Biochemist: The target is a nucleotidyltransferase domain-containing protein from Halobacteria: MRLSETNLRRLRDLCLEHYREEESNIRSIILYGGAAKNFVGDEHEPGDFDLNVFFSDQASISSTHGRPEIIGEYDDLEVEVMRNRVPDGMSVRQYVEAQDSKRWRRIREEPIVCIYPGIKRETWE

The starting nanobody, numbered sequentially along its chain, is: QVQLQESGGGLVQAGGSLRLSCAVSGIIFSIYSMYWYRQAPGKQRELVAIIGSLGRIAYADSAKGRFTISRDNTKNTVYLQMDNLKPEDTAVYYCNAVTDDDDYWGQGTQVTVSS

Computed backbone of the complex, before any changes:
Amino acid sequence: MRLSETNLRRLRDLCLEHYREEESNIRSIILYGGAAKNFVGDEHEPGDFDLNVFFSDQASISSTHGRPEIIGEYDDLEVEVMRNRVPDGMSVRQYVEAQDSKRWRRIREEPIVCIYPGIKRETWE
Amino acid sequence: QVQLQESGGGLVQAGGSLRLSCAVSGIIFSIYSMYWYRQAPGKQRELVAIIGSLGRIAYADSAKGRFTISRDNTKNTVYLQMDNLKPEDTAVYYCNAVTDDDDYWGQGTQVTVSS
């Protein structure tokens, strides 16, 4: 089944509720992996929902550079989050482009969808 | 065993300079981004600068124009050159490496900038 904008808004809302104590510090939420590929037209069926959440440096949440946090389920699939704190004066794009792990290189080479504050393809915020 | 060891901290007058070093062993240094963080008393640890394995660099506003991050892959070492230091730069400075599996931190080096 192909993901719709309604599905993406529901994923966004699940993520915002999970982090509601820090909602004012969320700069963007980015969908990647199989679900992002599905949304942009690939026939790939997602096995989970992969999110990068970017917080301002005012957030009291720590970054997760290695293993994602499982924050819940949507449509019986796990929703996994990597948390990232981005300092003032650094754009989310600059932050991401400086990351050189295998994971970050793969994420940058594959489709992404910003789902917060608005739904936009191929943008980090 | 992964080890990150910072050095080069100390006491310096405002307007002065320091160069921090972080020697890294136990990982394949050349393929990972390296980070400098700092933490002042009573504050959260904050990111200062990032350097990627291919030399892409990002700075926090607090570092722009005064600090320079660099790396030497032949010595498995990342550096932070700090110029025009201010009392508000007083903090413990940490180097950090993030691999695909784990997050590694040095023990930190104290930088104290007197007015």
């Amino acid at each position: 089944m192909r993901l719709s904008e309604t599905n993406l808004r529901r994923l966004r809302d699940l993520c915002l509720e999970h982090y509601r104590e820090e909602e004012s510090n969320i700069r963007s939420i980015i969908l990647y992996g199989g679900a992002a590929k599905n949304f942009v037209g690939d026939e790939h069926e997602p096995g989970d929902f992969d999110l990068n959440v970017f917080f301002s440096d005012q957030a009291s949440i720590s970054s997760t550079h290695g293993r994602p946090e499982i924050i819940g389920e949507y449509d019986d699939l796990e929703v996994e989050v990597m948390r990232n704190r981005v300092p003032d004066g650094m754009s989310v794009r600059q932050y991401v482009e400086a990351q050189d792990s295998k994971r970050w290189r793969r994420i940058r080479e594959e489709p992404i969808v910003c789902i917060y504050p608005g739904i936009k393809r191929e943008t980090w915020e | 065993q992964v080890q990150l060891q910072e050095s080069g901290g100390g006491l310096v007058q405002a307007g002065g300079s320091l160069r921090l070093s972080c020697a890294v062993s136990g990982i394949i240094f050349s393929i990972y981004s390296m980070y400098w963080y700092r933490q002042a008393p009573g504050k959260q640890r904050e990111l200062v600068a990032i350097i990627g394995s291919l030399g892409r660099i990002a700075y926090a506003d607090s570092a722009k124009g005064r600090f320079t991050i660099s790396r030497d892959n032949t010595k498995n070492t990342v550096y932070l050159q700090m110029d025009n230091l201010k009392p508000e730069d007083t903090a413990v400075y940490y180097c950090n490496a993030v691999t695909d599996d784990d997050d590694y931190w040095g023990q930190g080096t104290q930088v104290t900038v007197s007015s």

Structural biologist: The structures and binding effects are all computed, not measured, and could be mistaken.

Biochemist: Is the S33T mutant a stronger binder than the starting design?

Structural biologist: No, it is predicted to be equivalent. In CDR1, S33 hydrogen-bonds to the backbone of target A98 and D100. Threonine keeps the D100 bond but loses the one to A98. Binder Y35 stops packing on target Q99, while binder L54 and CDR3 gain contacts, so the shifts may cancel. Serine stays.

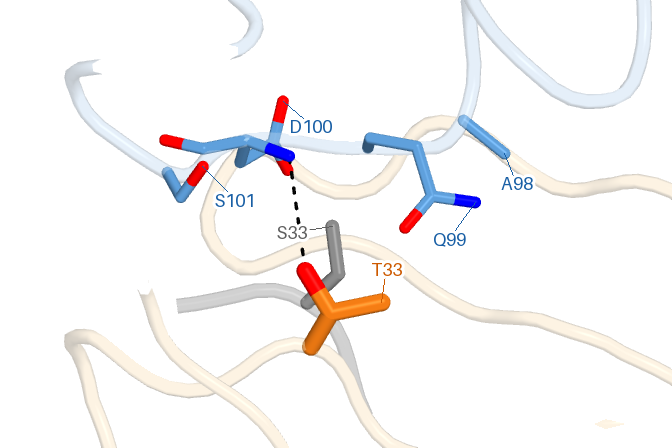
S33T near target A98, Q99, D100 and S101, with the old side chain gray, the new one orange and target residues blue. Only one of the repeated predictions is pictured each time, with dashes for its possible hydrogen bonds; a bond that most other predictions lack is treated as absent in the text.

Biochemist: Is G52S bad news for binding?

Structural biologist: No, good news: predicted binding rises. This CDR2 glycine only grazes target A98 and D100, whereas serine rests against A98. Binder S33 also engages target D100 more closely and binder D61 bonds to the target G89 backbone, though binder S53 packs less on D100. Serine plausibly fills a small gap. This mutant becomes the parent, the design that further changes build on.

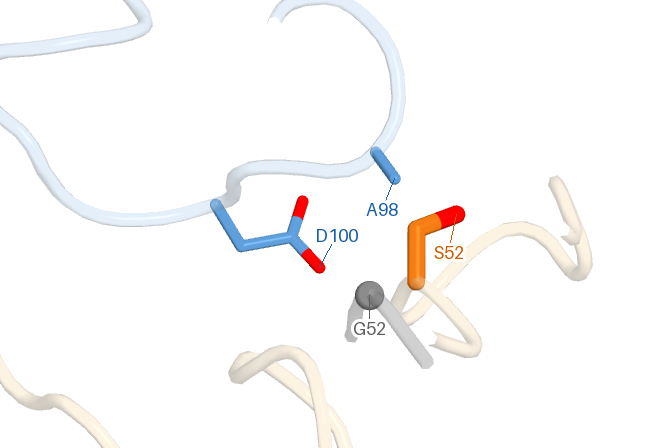
G52S with target A98 and D100.

Biochemist: Should S52A be considered a gain-of-binding mutant?

Structural biologist: No, it loses a great deal of predicted binding. Serine sits against target A98, but with alanine no reliable complex emerges. Since glycine is tolerated, perhaps a side chain here needs a hydroxyl to suit its polar surroundings; the contacts don't settle it. S52 stays.

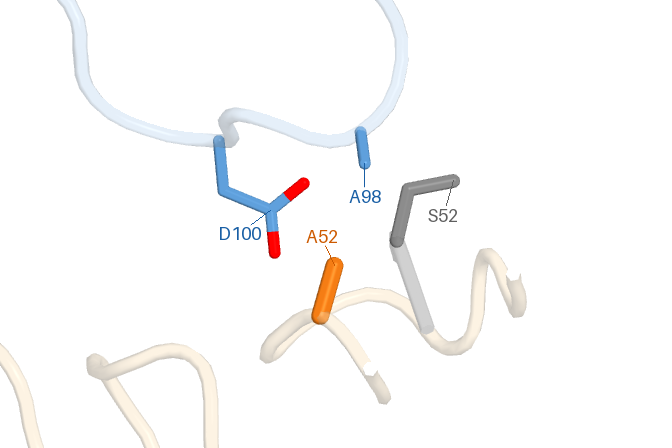
S52A beside target A98 and D100.

Biochemist: Does I50T bind more strongly than the parent?

Structural biologist: No, it is predicted to be far weaker. I50, in CDR2, lies against target M90, Y95 and A98, a hydrophobic patch. With threonine the model finds no dependable binding mode, probably because a shorter, polar side chain covers that patch poorly. Isoleucine remains.

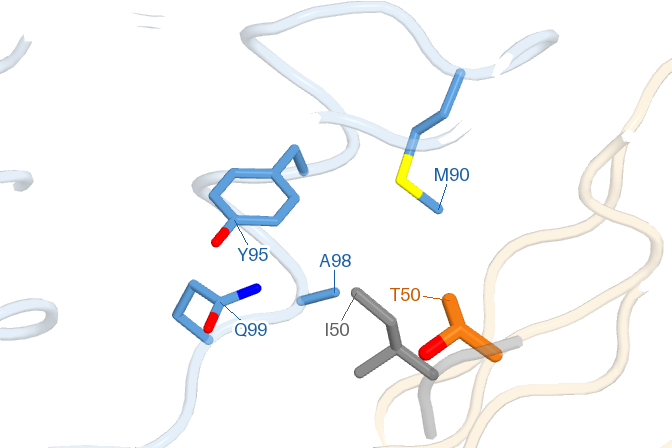
I50T with target M90, Y95, A98 and Q99.

Biochemist: Does Y32M spell trouble for binding?

Structural biologist: No, the prediction is neutral. Tyrosine and methionine alike only brush target D100 from CDR1, suggesting that the ring contributes little. Elsewhere, binder D100 trades its bond to the target K102 backbone for bonds to S101 and R103, and binder D61 loses its bond to target G89. The parent is unchanged.

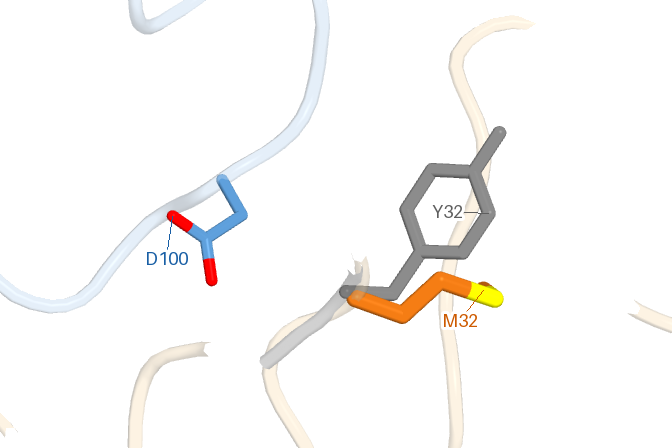
Y32M next to target D100.

Biochemist: Does S33Q count as a gain of binding?

Structural biologist: No, it is a large predicted loss. The parent's S33 bonds to the target backbone at A98 and D100 and nestles against D100 itself. Glutamine yields no convincing pose. It can form hydrogen bonds too, but is probably too long for such close quarters, so serine is kept.

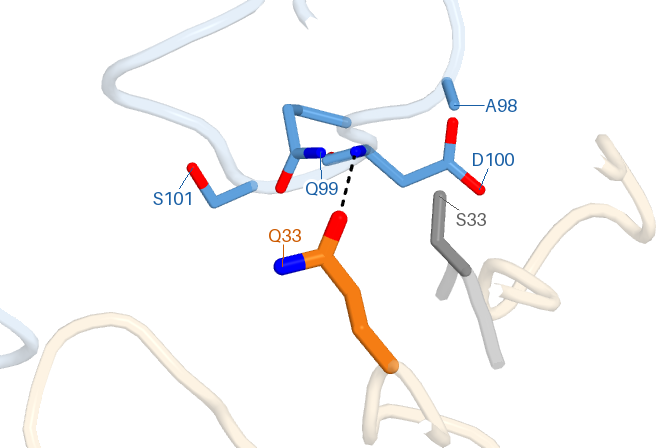
S33Q among target A98, Q99, D100 and S101.

Biochemist: Is D100Q, in the binder's CDR3, stronger than the parent?

Structural biologist: No, much weaker in the model. The aspartate lies against target K102 and hydrogen-bonds to its backbone. With glutamine, the binder cannot be placed reliably. The change both removes a negative charge near a lysine and lengthens the side chain, and either could matter. It is dropped.

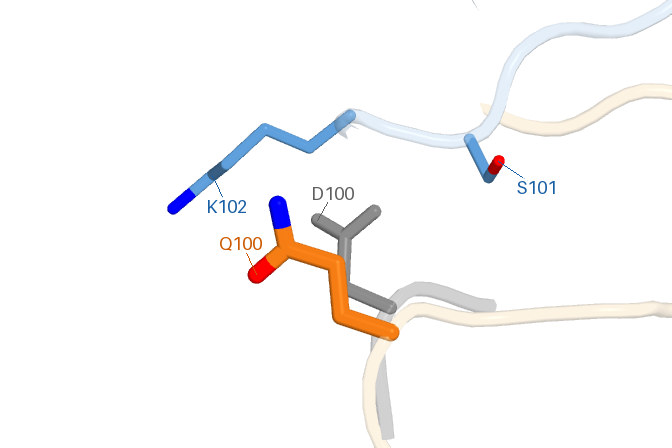
D100Q laid onto the parent's pose, with target S101 and K102.

Biochemist: Is binder D100Y bad news?

Structural biologist: Yes, predicted binding suffers badly. A bulky, neutral ring replaces the compact carboxylate that meets target K102, and no credible complex results. Tyrosine probably cannot reproduce that short-range backbone bond. Aspartate stays.

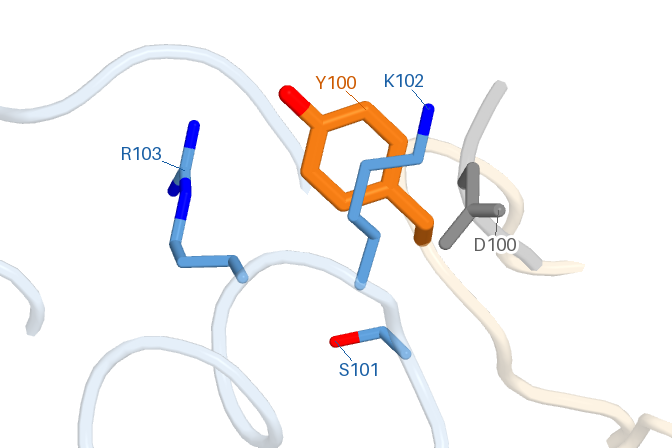
D100Y laid onto the parent's pose, with target S101, K102 and R103.

Biochemist: Should binder D100N be considered a gain?

Structural biologist: No, computed binding falls sharply, and the pose is again uncertain. Asparagine is nearly the size of aspartate, so bulk is an unlikely cause. The charge probably matters, both for accepting the backbone bond and for sitting near target K102 and R103. The parent stands.

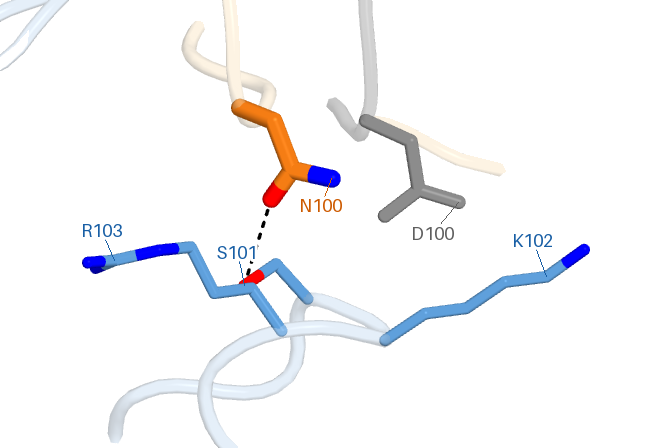
D100N beside target S101, K102 and R103.

Biochemist: Is S33N a stronger binder than the parent?

Structural biologist: No, it is expected to be far weaker. Serine's bonds to target A98 and D100 give way to an unresolved binding mode. With threonine tolerated earlier and both amides rejected, this position seems to need a small hydroxyl side chain. Serine remains.

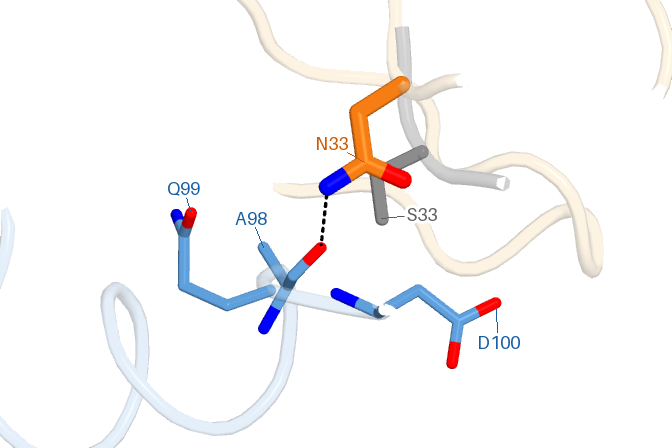
S33N with target A98, Q99 and D100.

Biochemist: Does S53Y hurt binding?

Structural biologist: Yes, severely, by prediction. S53, in CDR2, hydrogen-bonds to target D100 through both backbone and side chain. Tyrosine leaves no trustworthy pose. Its hydroxyl sits much farther from the backbone, and its ring may crowd the site. S53 is retained.

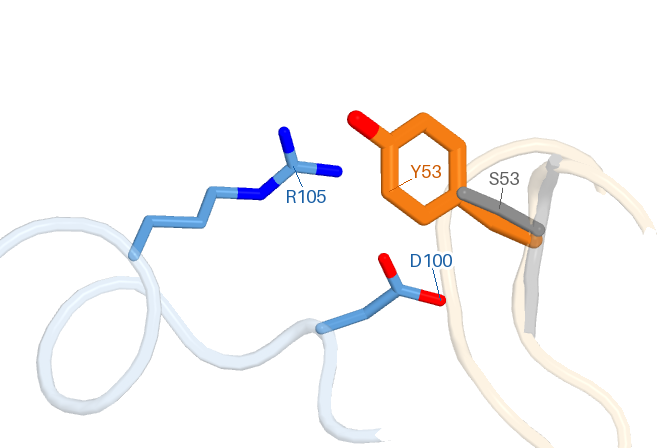
S53Y laid onto the parent's pose, with target D100 and R105.

Biochemist: Is Y59L a gain-of-binding mutant?

Structural biologist: Yes, it gains predicted binding. Either residue, at the end of CDR2, makes only glancing contact with target G89 and M90. Binder I31 gains a backbone hydrogen bond to target R105, while binder D61 loses its bond to G89. The benefit may be indirect, through a small shift in how the binder sits. This is the new parent.

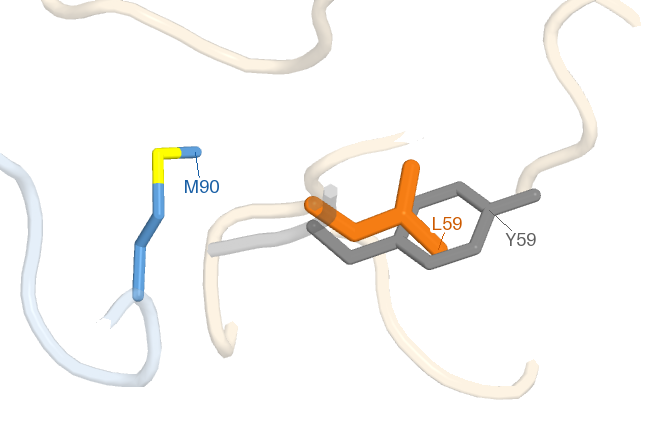
Y59L near target M90.

Biochemist: Does binder D100E bind more strongly than this parent?

Structural biologist: No, it is modelled as far weaker. Glutamate keeps the charge, the packing on target K102 and the backbone bond, and also touches target S101, so the contacts don't explain the loss. Its extra length may strain the loop. Taken with asparagine, it suggests that both charge and reach matter. Aspartate stays.

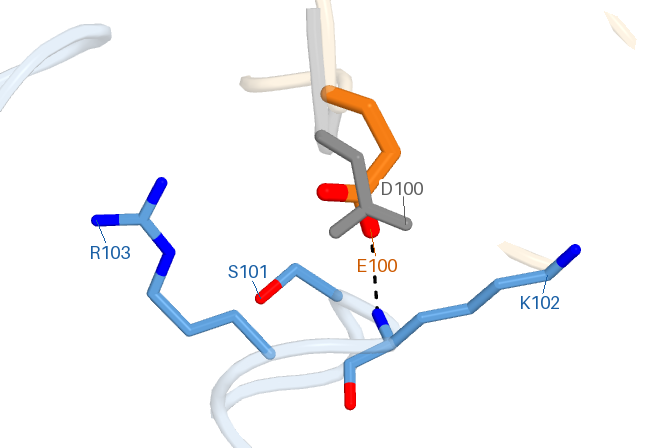
D100E with target S101, K102 and R103.

Biochemist: Is D102G bad news for binding?

Structural biologist: Yes, predicted binding suffers. Neither residue at this CDR3 position has a lasting contact with the target, and binder D103 even gains a hydrogen bond to target H65. Glycine might loosen the loop that presents binder D100, but that is conjecture. The change is dropped.

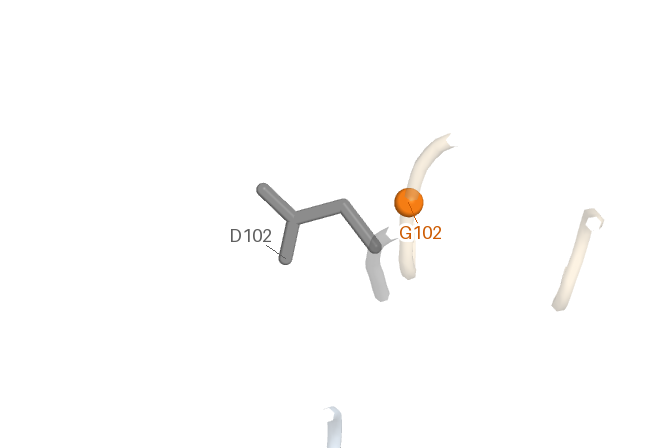
D102G, with no target residue close enough to draw.

Biochemist: Should L54Q be considered a gain?

Structural biologist: Yes, computed binding improves. Neither leucine nor glutamine holds a steady contact with the target from this CDR2 position, so the contacts offer no explanation. A polar side chain may simply suit an exposed loop better. This mutant becomes the parent.

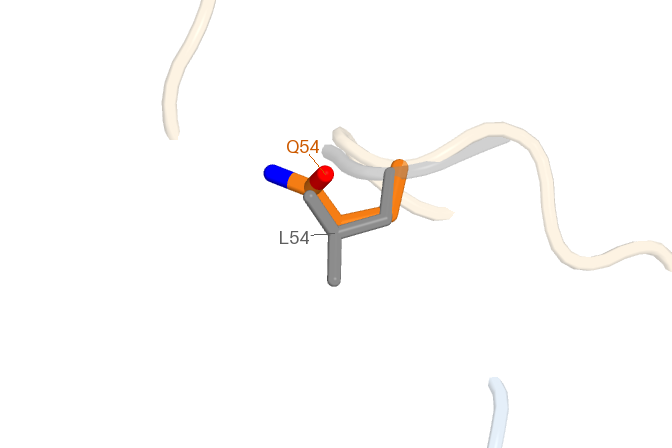
L54Q, with no target residue near enough to show.

Biochemist: Is D103S a stronger binder than the parent?

Structural biologist: No, they are predicted to be about equal. Aspartate and serine both lean on target H65 from CDR3, so charge seems unnecessary here. Binder R45 loses its backbone bond to target R85, and binder K64 its packing on target G89, without evident cost. The change is not carried forward.

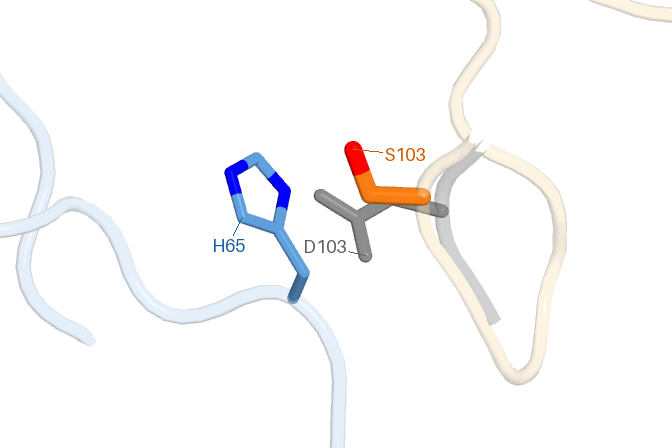
D103S against target H65.

Biochemist: Which design is best overall?

Structural biologist: G52S/L54Q/Y59L, predicted to bind far better than the start, with a confidently modelled interface. Its sequence is: QVQLQESGGGLVQAGGSLRLSCAVSGIIFSIYSMYWYRQAPGKQRELVAIISSQGRIALADSAKGRFTISRDNTKNTVYLQMDNLKPEDTAVYYCNAVTDDDDYWGQGTQVTVSS

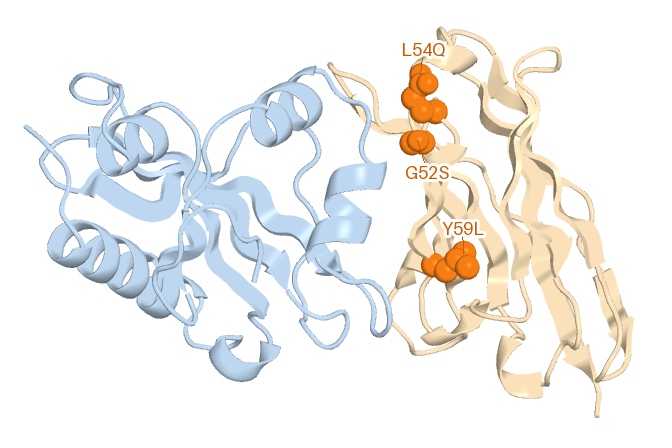
The final complex, with the target pale blue, the binder pale orange and the side chains that differ from the start as orange spheres.

Biochemist: What does this target want from a binder?

Structural biologist: The predictions favor small hydroxyl side chains around target A98 and D100, supplied by binder S33, S52 and S53. They favor hydrophobic cover for target M90, Y95 and A98, centered on binder I50 with L47 and A58 alongside. At target K102, they favor aspartate at binder position 100 over every replacement tried, even glutamate.

Binder Y35 bonds to target Q99, and framework residues Q44, R45, D61 and K64 add hydrogen bonds, though none of these is varied directly. At the margins, the predictions prefer binder Q54 and L59 for unclear reasons and tolerate M32 and S103. In the binder, they argue against amides at 33, a small polar residue at 50, alanine at 52, a large ring at 53 and glycine at 102.